# A minibinder against a DUF1059 domain-containing protein

The target is a DUF1059 domain-containing protein from Candidatus Rokubacteria bacterium.

Target sequence: MRELRCKEVGMPNCEFVVRGKDDDEVMLKAAEHARHDHNMQTIPLDLARKARGVIRESSEPRQSKRG

Starting binder, the first template: LAERFMRIVRRRARRAGVPFSEVEEKARSIARKMEAMVEERARELARQGESGPEAAAELERLEAFLLQTGTVMIDLIIEEVLRRRAAAASHS

Structure prediction before any mutation:
């Protein structure tokens, strides 16, 4: 499962998390969320590029410990 | 919706100098996802008792929005293909 955290795209007060089977599904669902909840009527290319860059695997929390 | 999107994809790939075959499978996958999202929205509206012109207008707005969004996604894919081709050329 791939996921996108809305706050990481530039909406720090948004706790919404979008999940999908692949990055394209996540991107489309994230756009619909932005349309509905952030009143976006179009998705700028730069925003879409940033959003794709922050998509991550959601099935496994990544924790880095030195040791 | 899919037919309109595929026409846009062909035009965008042609203008960028990217063969349609490089983006075709991804574009068709995106188109299927967009159609599924519209169908799901239609089912949701029906569950909420909404039908008729208002529901049709909402679905039309969603289709237009997804078409614009998918176009941006294709532009990003084209950028990636061009970047990979440039990298492969410098490697060889």
């Amino acid at each position: 499962m791939r996921e996108l955290r809305c706050k990481e795209v530039g909406m720090p007060n948004c706790e919404f998390v979008v999940r999908g089977k692949d990055d394209d599904e996540v991107m489309l669902k994230a756009a619909e969320h932005a349309r509905h909840d952030h009143n976006m009527q179009t998705i700028p290319l730069d925003l879409a590029r940033k959003a794709r860059g922050v998509i991550r695997e959601s099935s496994e929390p990544r924790q880095s410990k030195r040791g | 919706l899919a037919e309109r999107f595929m026409r846009i994809v062909r035009r965008r790939a042609r203008r960028a100098g990217v063969p349609f075959s490089e983006v075709e499978e991804k574009a068709r996958s995106i188109a299927r996802k967009m159609e599924a999202m519209v169908e799901e929205r239609a089912r949701e509206l029906a569950r909420q008792g909404e039908s008729g012109p208002e529901a049709a207008a909402e679905l039309e707005r969603l289709e237009a929005f997804l078409l614009q969004t998918g176009t941006v996604m294709i532009d990003l894919i084209i950028e990636e293909v061009l970047r990979r081709r440039a990298a492969a050329a410098s490697h060889s």

The structures and the effect of every replacement are computed predictions, not measurements.

## The acidic patch and the surface around target L28

The first variant is K33->V/D75->Q. Binder K33 forms a salt bridge with target D22 and lies against D24, E25 and L28, while binder D75 grazes target L45. The pair is predicted to be neutral, and the template stays. V33 keeps target E25 and L28, and Q75 settles against L45, so the salt bridge may be dispensable, or its loss offset.

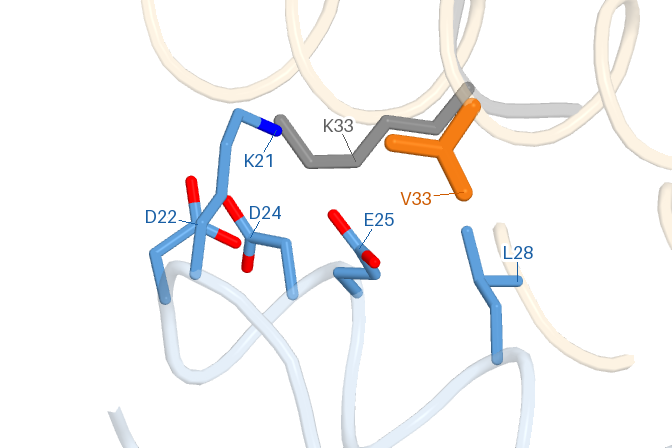
K33->V, with the old side chain gray, the new one orange, and target K21, D22, D24, E25 and L28 blue. Each close-up shows one of several predicted models, with close polar atoms joined by dashes; the description keeps to bonds found in a majority of the models.

In A56->E/I77->D, binder A56 has no stable partner and I77 just reaches target R52. The variant ranks about the same and is not kept. E56 finds no partner either. D77 pairs with target R52 but also approaches D24, so attraction and repulsion may cancel.

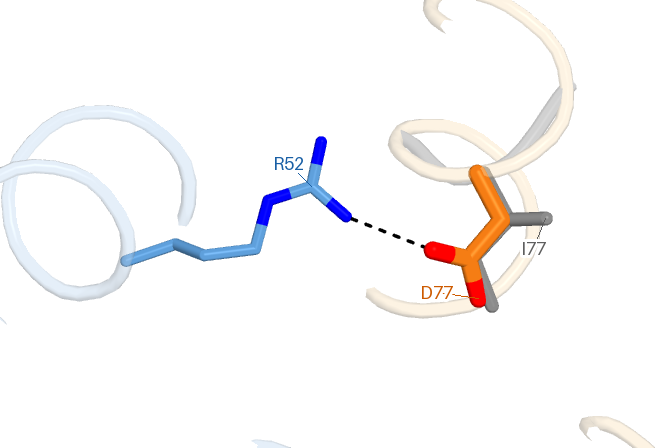
I77->D beside target R52.

K26->R/A36->S/T69->V replaces a lysine paired with target D24, an alanine outside the interface and a threonine resting on target A31. The modelled interface improves, and this becomes the template. R26 keeps the salt bridge, though near target R52, and S36 makes no lasting contact. V69 covers target A31 and I43, and binder Q68 now also leans on I43. Swapping a hydroxyl for a methyl plausibly suits this nonpolar spot, but no replacement is tested alone.

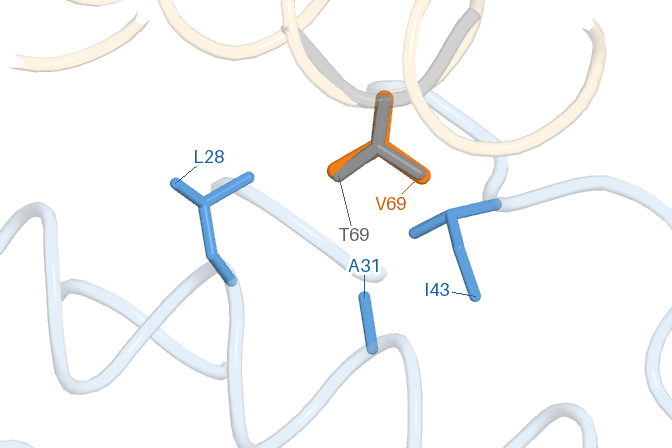
T69->V with target L28, A31 and I43.

Next comes R26->H/I30->Y/E80->W. Binder R26 and I30 both meet target D24, and E80 pairs with target R52. This variant is predicted to bind more weakly and is dropped. H26 and Y30 hydrogen-bond to target D24, and Y30 also reaches L28 and R52, but W80 has no stable partner. The new contacts probably fail to repay the salt bridges lost at binder positions 26, 80 and, indirectly, 33.

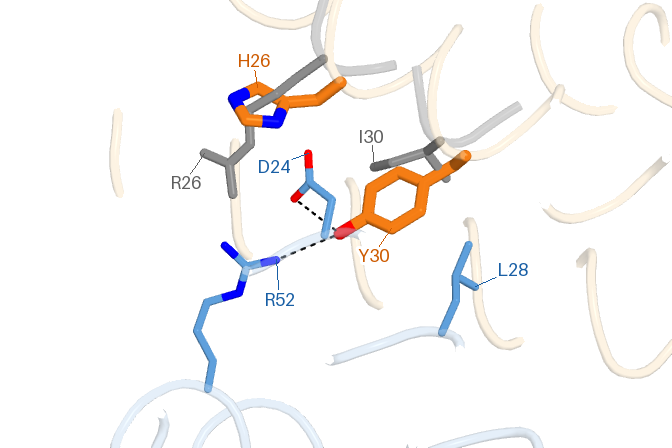
I30->Y and R26->H with target D24, L28 and R52.

K33->V/D75->Q returns on the current template, where K33 meets target D22, E25 and L28, and D75 skims L45. The ranking hardly moves, and the template stands. V33 holds target E25 and L28, while Q75 stays at the fringe of L45. The bridge to target D22 again seems to matter little.

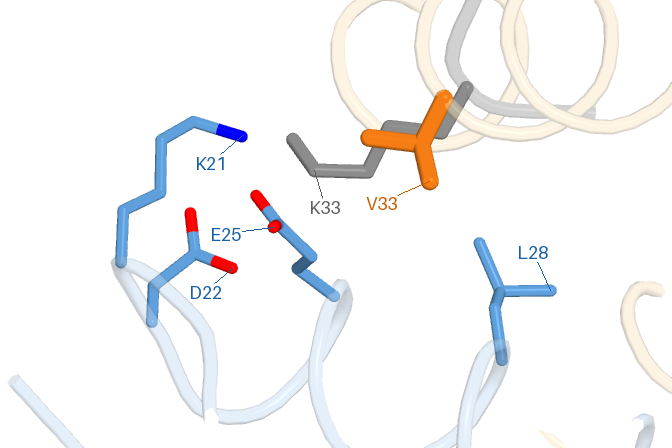
K33->V with target K21, D22, E25 and L28.

## Target E32, R35 and the flanking sites

L62->Y/S92->Q alters a leucine lying against target R35 and a loop serine outside the interface. It is predicted to strengthen binding, and both replacements enter the template. Y62 keeps the R35 contact and hydrogen-bonds to target E32, although binder E80 loses its bridge to target R52. Since Q92 makes no lasting contact, the tyrosine is the likelier cause, though it is not isolated.

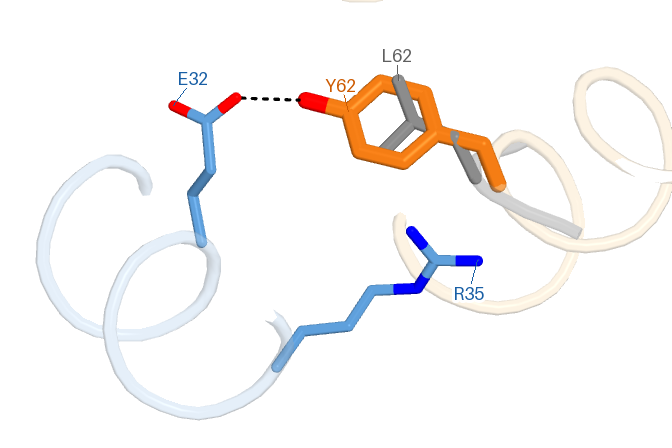
L62->Y with target E32 and R35.

In R26->M/Y62->L/E79->L, the outgoing residues make polar links to target D24, E32 and R49, respectively. The modelled interface deteriorates, so the template is retained. L62 still rests on target R35, but M26 and L79 only brush their former partners. Nonpolar side chains seem poor matches for these charged sites.

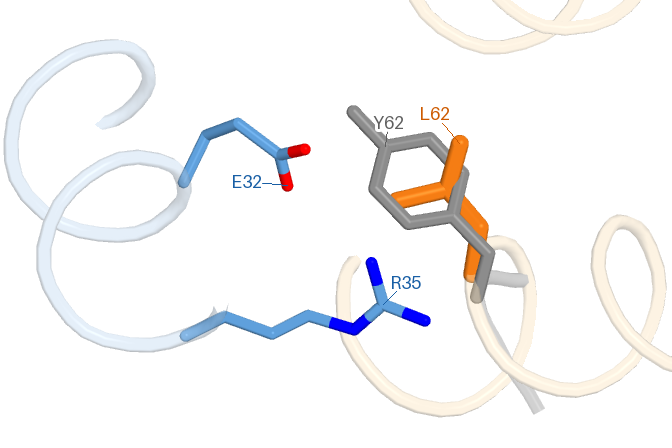
Y62->L with target E32 and R35.

K33->D/L76->A changes the lysine paired with target D22 and a leucine nestled against target L45, A48 and R49. The variant ranks far worse and is discarded. D33 pairs with target K21 but sits near E25, and A76 merely grazes R52. Both charge repulsion and lost nonpolar packing could contribute.

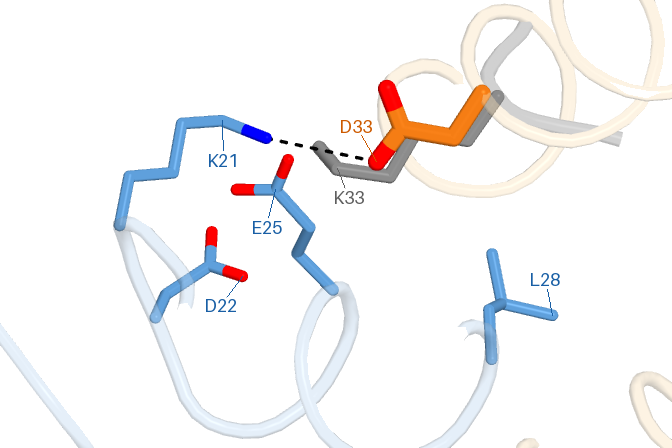
K33->D with target K21, D22, E25 and L28.

F65->W/L76->Y enlarges two side chains. Binder F65 lies among target A31, R35, Q41, T42 and I43, and L76 against L45, A48 and R49. Predicted binding is much weaker, and neither is kept. W65 adds target M40 and a hydrogen bond to the A31 backbone, but Y76 leaves the leucine's site for R52. Binder Q68 and V69 also lose their packing against target I43, suggesting that the larger rings disturb the fit.

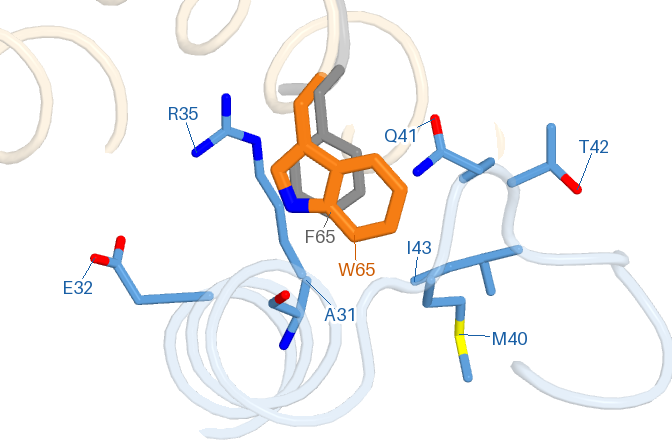
F65->W with target A31, E32, R35 and M40 to I43.

K33->T/E35->M/Y62->L replaces the lysine at target D22, E25 and L28, a binder glutamate with no stable partner, and the tyrosine bonded to target E32. The combination is predicted to be deleterious and is set aside. T33 retains only target L28, M35 stays unengaged, and L62 keeps only R35. The missing hydrogen bond to target E32 is a plausible cause.

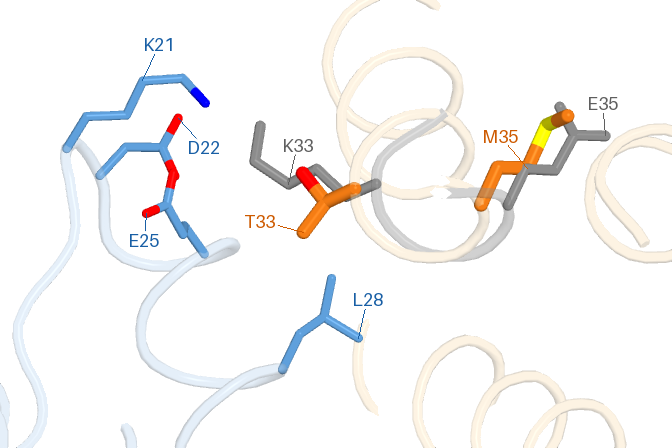
Binder K33->T and E35->M with target K21, D22, E25 and L28.

## The nonpolar surface around target A31, I43 and L45

In M34->L/V69->A/V72->I, binder M34 touches target L28, V69 touches A31 and I43, and V72 touches L45. The result ranks worse, leaving the template in place. L34 and I72 keep their partners, but A69 scarcely reaches target A31, and neither it nor binder Q68 rests on I43. Alanine is probably too small here.

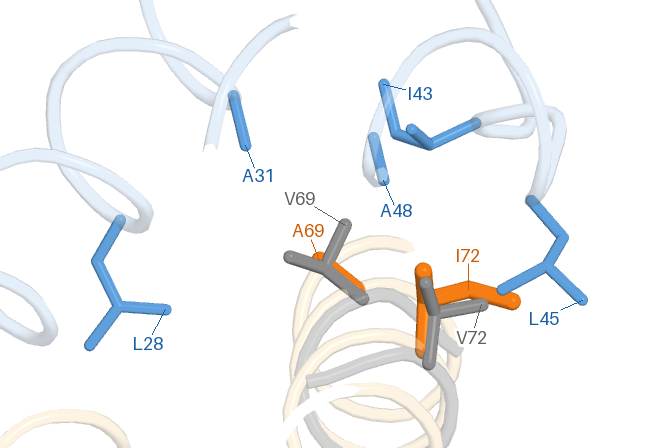
V72->I and V69->A with target L28, A31, I43, L45 and A48.

Q68->M/L76->V follows. Binder Q68 lies on target T42 and I43 and hydrogen-bonds to the I43 backbone, while L76 covers target L45, A48 and R49. The pair is predicted to weaken binding and is not adopted. M68 preserves the packing without the hydrogen bond, and the shorter V76 trades target L45 for R52. Either loss might be responsible.

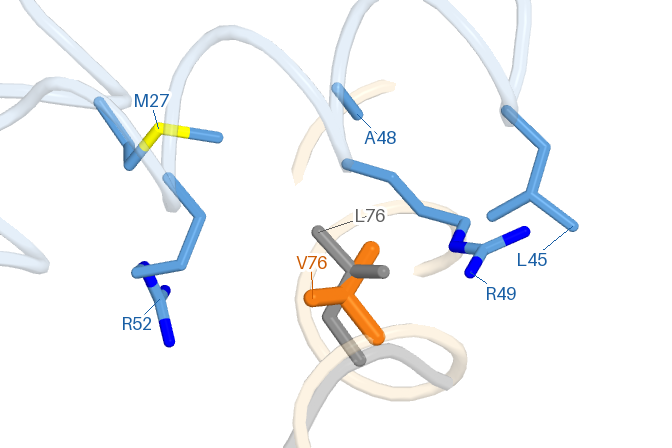
L76->V with target M27, L45, A48, R49 and R52.

F65->M/E79->D replaces the ring spanning target A31, R35 and the Q41 to I43 loop, along with the glutamate paired with target R49. The modelled interface worsens, and the template holds. M65 meets target A31, E32 and R35 but lets go of the loop, and D79 hardly reaches R49. Both seem unable to span the gaps their predecessors fill.

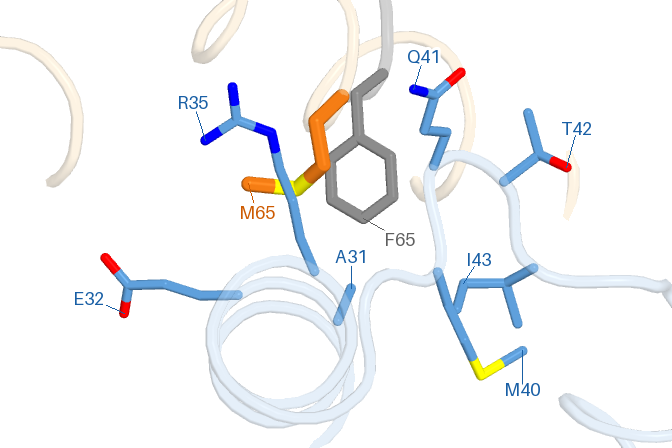
F65->M with target A31, E32, R35 and M40 to I43.

## The charges around target R35

E58->K/R61->N/F65->M changes three neighbours of target R35: E58 pairs with it, R61 brings a like charge close, and F65 lies against it. This variant is predicted to bind far more weakly and is rejected. N61 hydrogen-bonds to target R35, but K58 disengages and M65 again misses the loop. Losing the salt bridge may compound the loss of the ring.

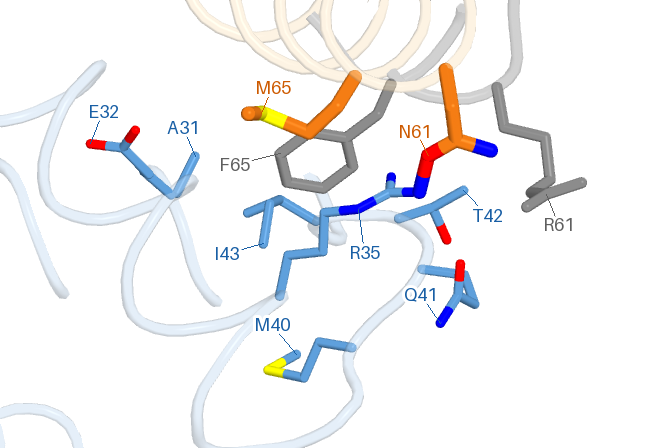
F65->M and R61->N with target A31, E32, R35 and M40 to I43.

R61->E/Y62->L replaces the arginine near target R35 and the tyrosine that meets E32 and R35. It ranks below the template and is dropped. E61 and L62 make only glancing contacts, and binder E58 loses its bridge to target R35. Reversing the charge yields no new salt bridge, so apparently nothing offsets these losses.

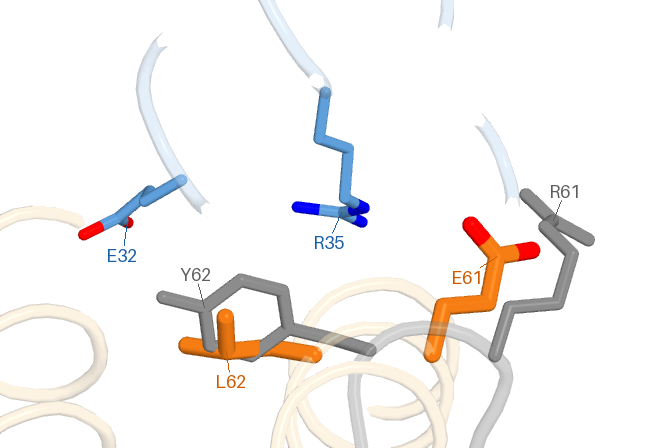
Y62->L and R61->E with target E32 and R35.

## Target L28 and the helix from L45 to R52

In M34->V/V72->M, the old residues rest on target L28 and L45, respectively. The change is predicted to be deleterious and is not carried forward. V34 still meets target L28, and M72 spreads across I43, L45 and A48, while binder Q68 slips off target T42. Crowding by M72 or thinner coverage by V34 is possible, but the contacts give no clear explanation.

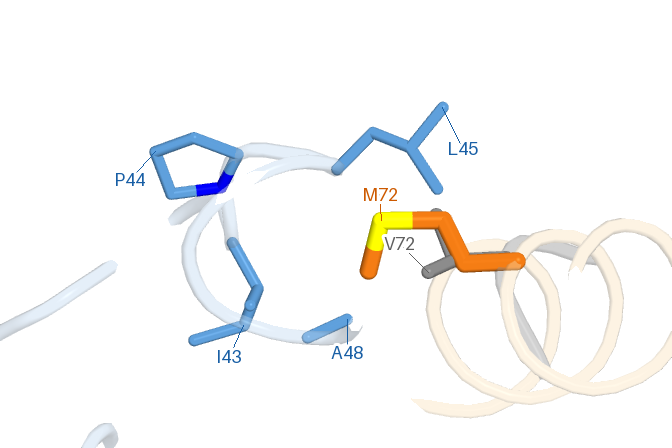
V72->M with target I43, P44, L45 and A48.

K33->V/E50->I alters the lysine at target D22, E25 and L28, and a binder loop glutamate outside the interface. The variant is predicted to bind more tightly and becomes the template. V33 touches only target L28, I50 has no stable partner, and binder E80 regains its bridge to target R52. That bridge may help, but since K33->V is neutral alongside D75->Q on earlier templates, the source of the gain is uncertain.

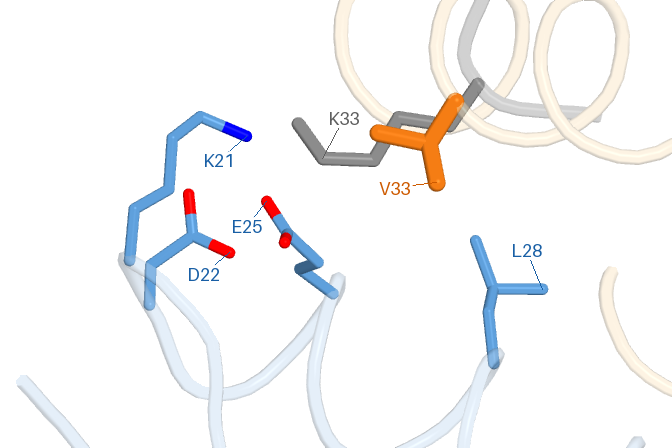
K33->V with target K21, D22, E25 and L28.

In R41->K/L76->P, binder R41 sits near target R35, while L76 lies against target L45, A48, R49 and R52 and hydrogen-bonds to R52 through its own backbone. The modelled interface deteriorates sharply, and the template stays. K41 remains a like charge beside target R35, P76 retains only L45, and binder E80 loses R52 again. Proline, lacking a backbone NH, probably distorts the binder's third helix as well as covering less surface.

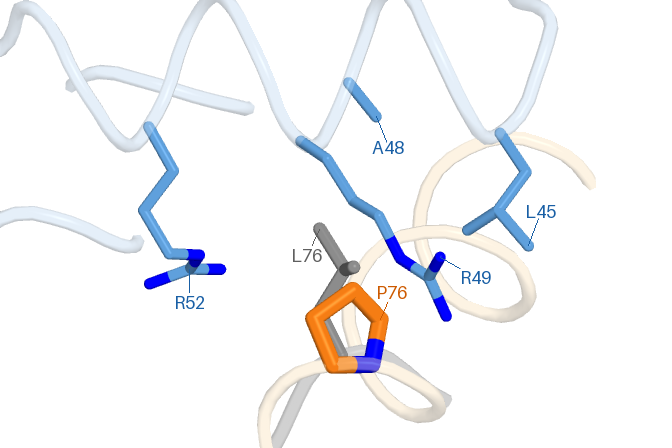
L76->P with target L45, A48, R49 and R52.

## The whole interface

The best design carries K26->R/K33->V/A36->S/E50->I/L62->Y/T69->V/S92->Q. It ranks far better than the start, and its interface is predicted with confidence.

Final sequence: LAERFMRIVRRRARRAGVPFSEVEERARSIARVMESMVEERARELARQGISGPEAAAELERYEAFLLQVGTVMIDLIIEEVLRRRAAAASHQ

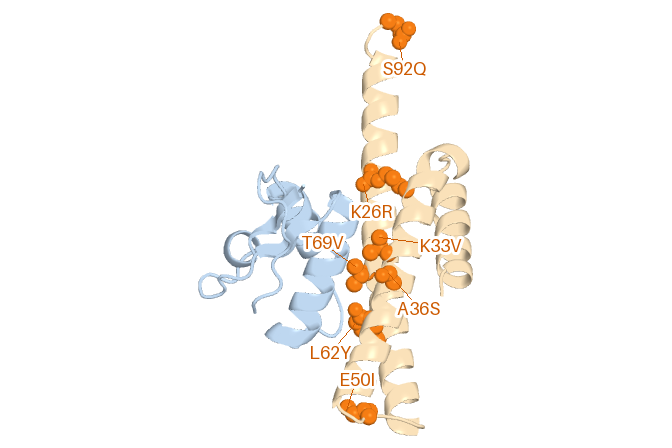
The final complex, with the target pale blue, the binder pale orange and side chains that differ from the start as orange spheres.

The predictions favor a closely fitted nonpolar core, though replacements always come in groups and individual roles are inferred. The binder's third helix carries most of it: phenylalanine at 65 spans from target A31 to the Q41 to I43 loop, valine at 69 covers A31 and I43, valine at 72 meets L45, and leucine at 76 lies along the helix from L45 to R52. On the binder's second helix, V33, M34 and M37 gather around target L28.

Around this core, the predictions favor polar side chains long enough to reach their partners. Binder Y62 hydrogen-bonds to target E32, and Q68 to the I43 backbone, while binder R26, E58, E79 and E80 pair with target D24, R35, R49 and R52, respectively. A salt bridge to target D22 appears unnecessary.

The changes to avoid are those found in lower-ranking variants: stripping these polar links, shrinking binder V69, enlarging V72, or exchanging F65 or L76 for the smaller or bulkier residues tried, including proline within the helix. Extra contacts from a larger side chain do not by themselves mean tighter predicted binding.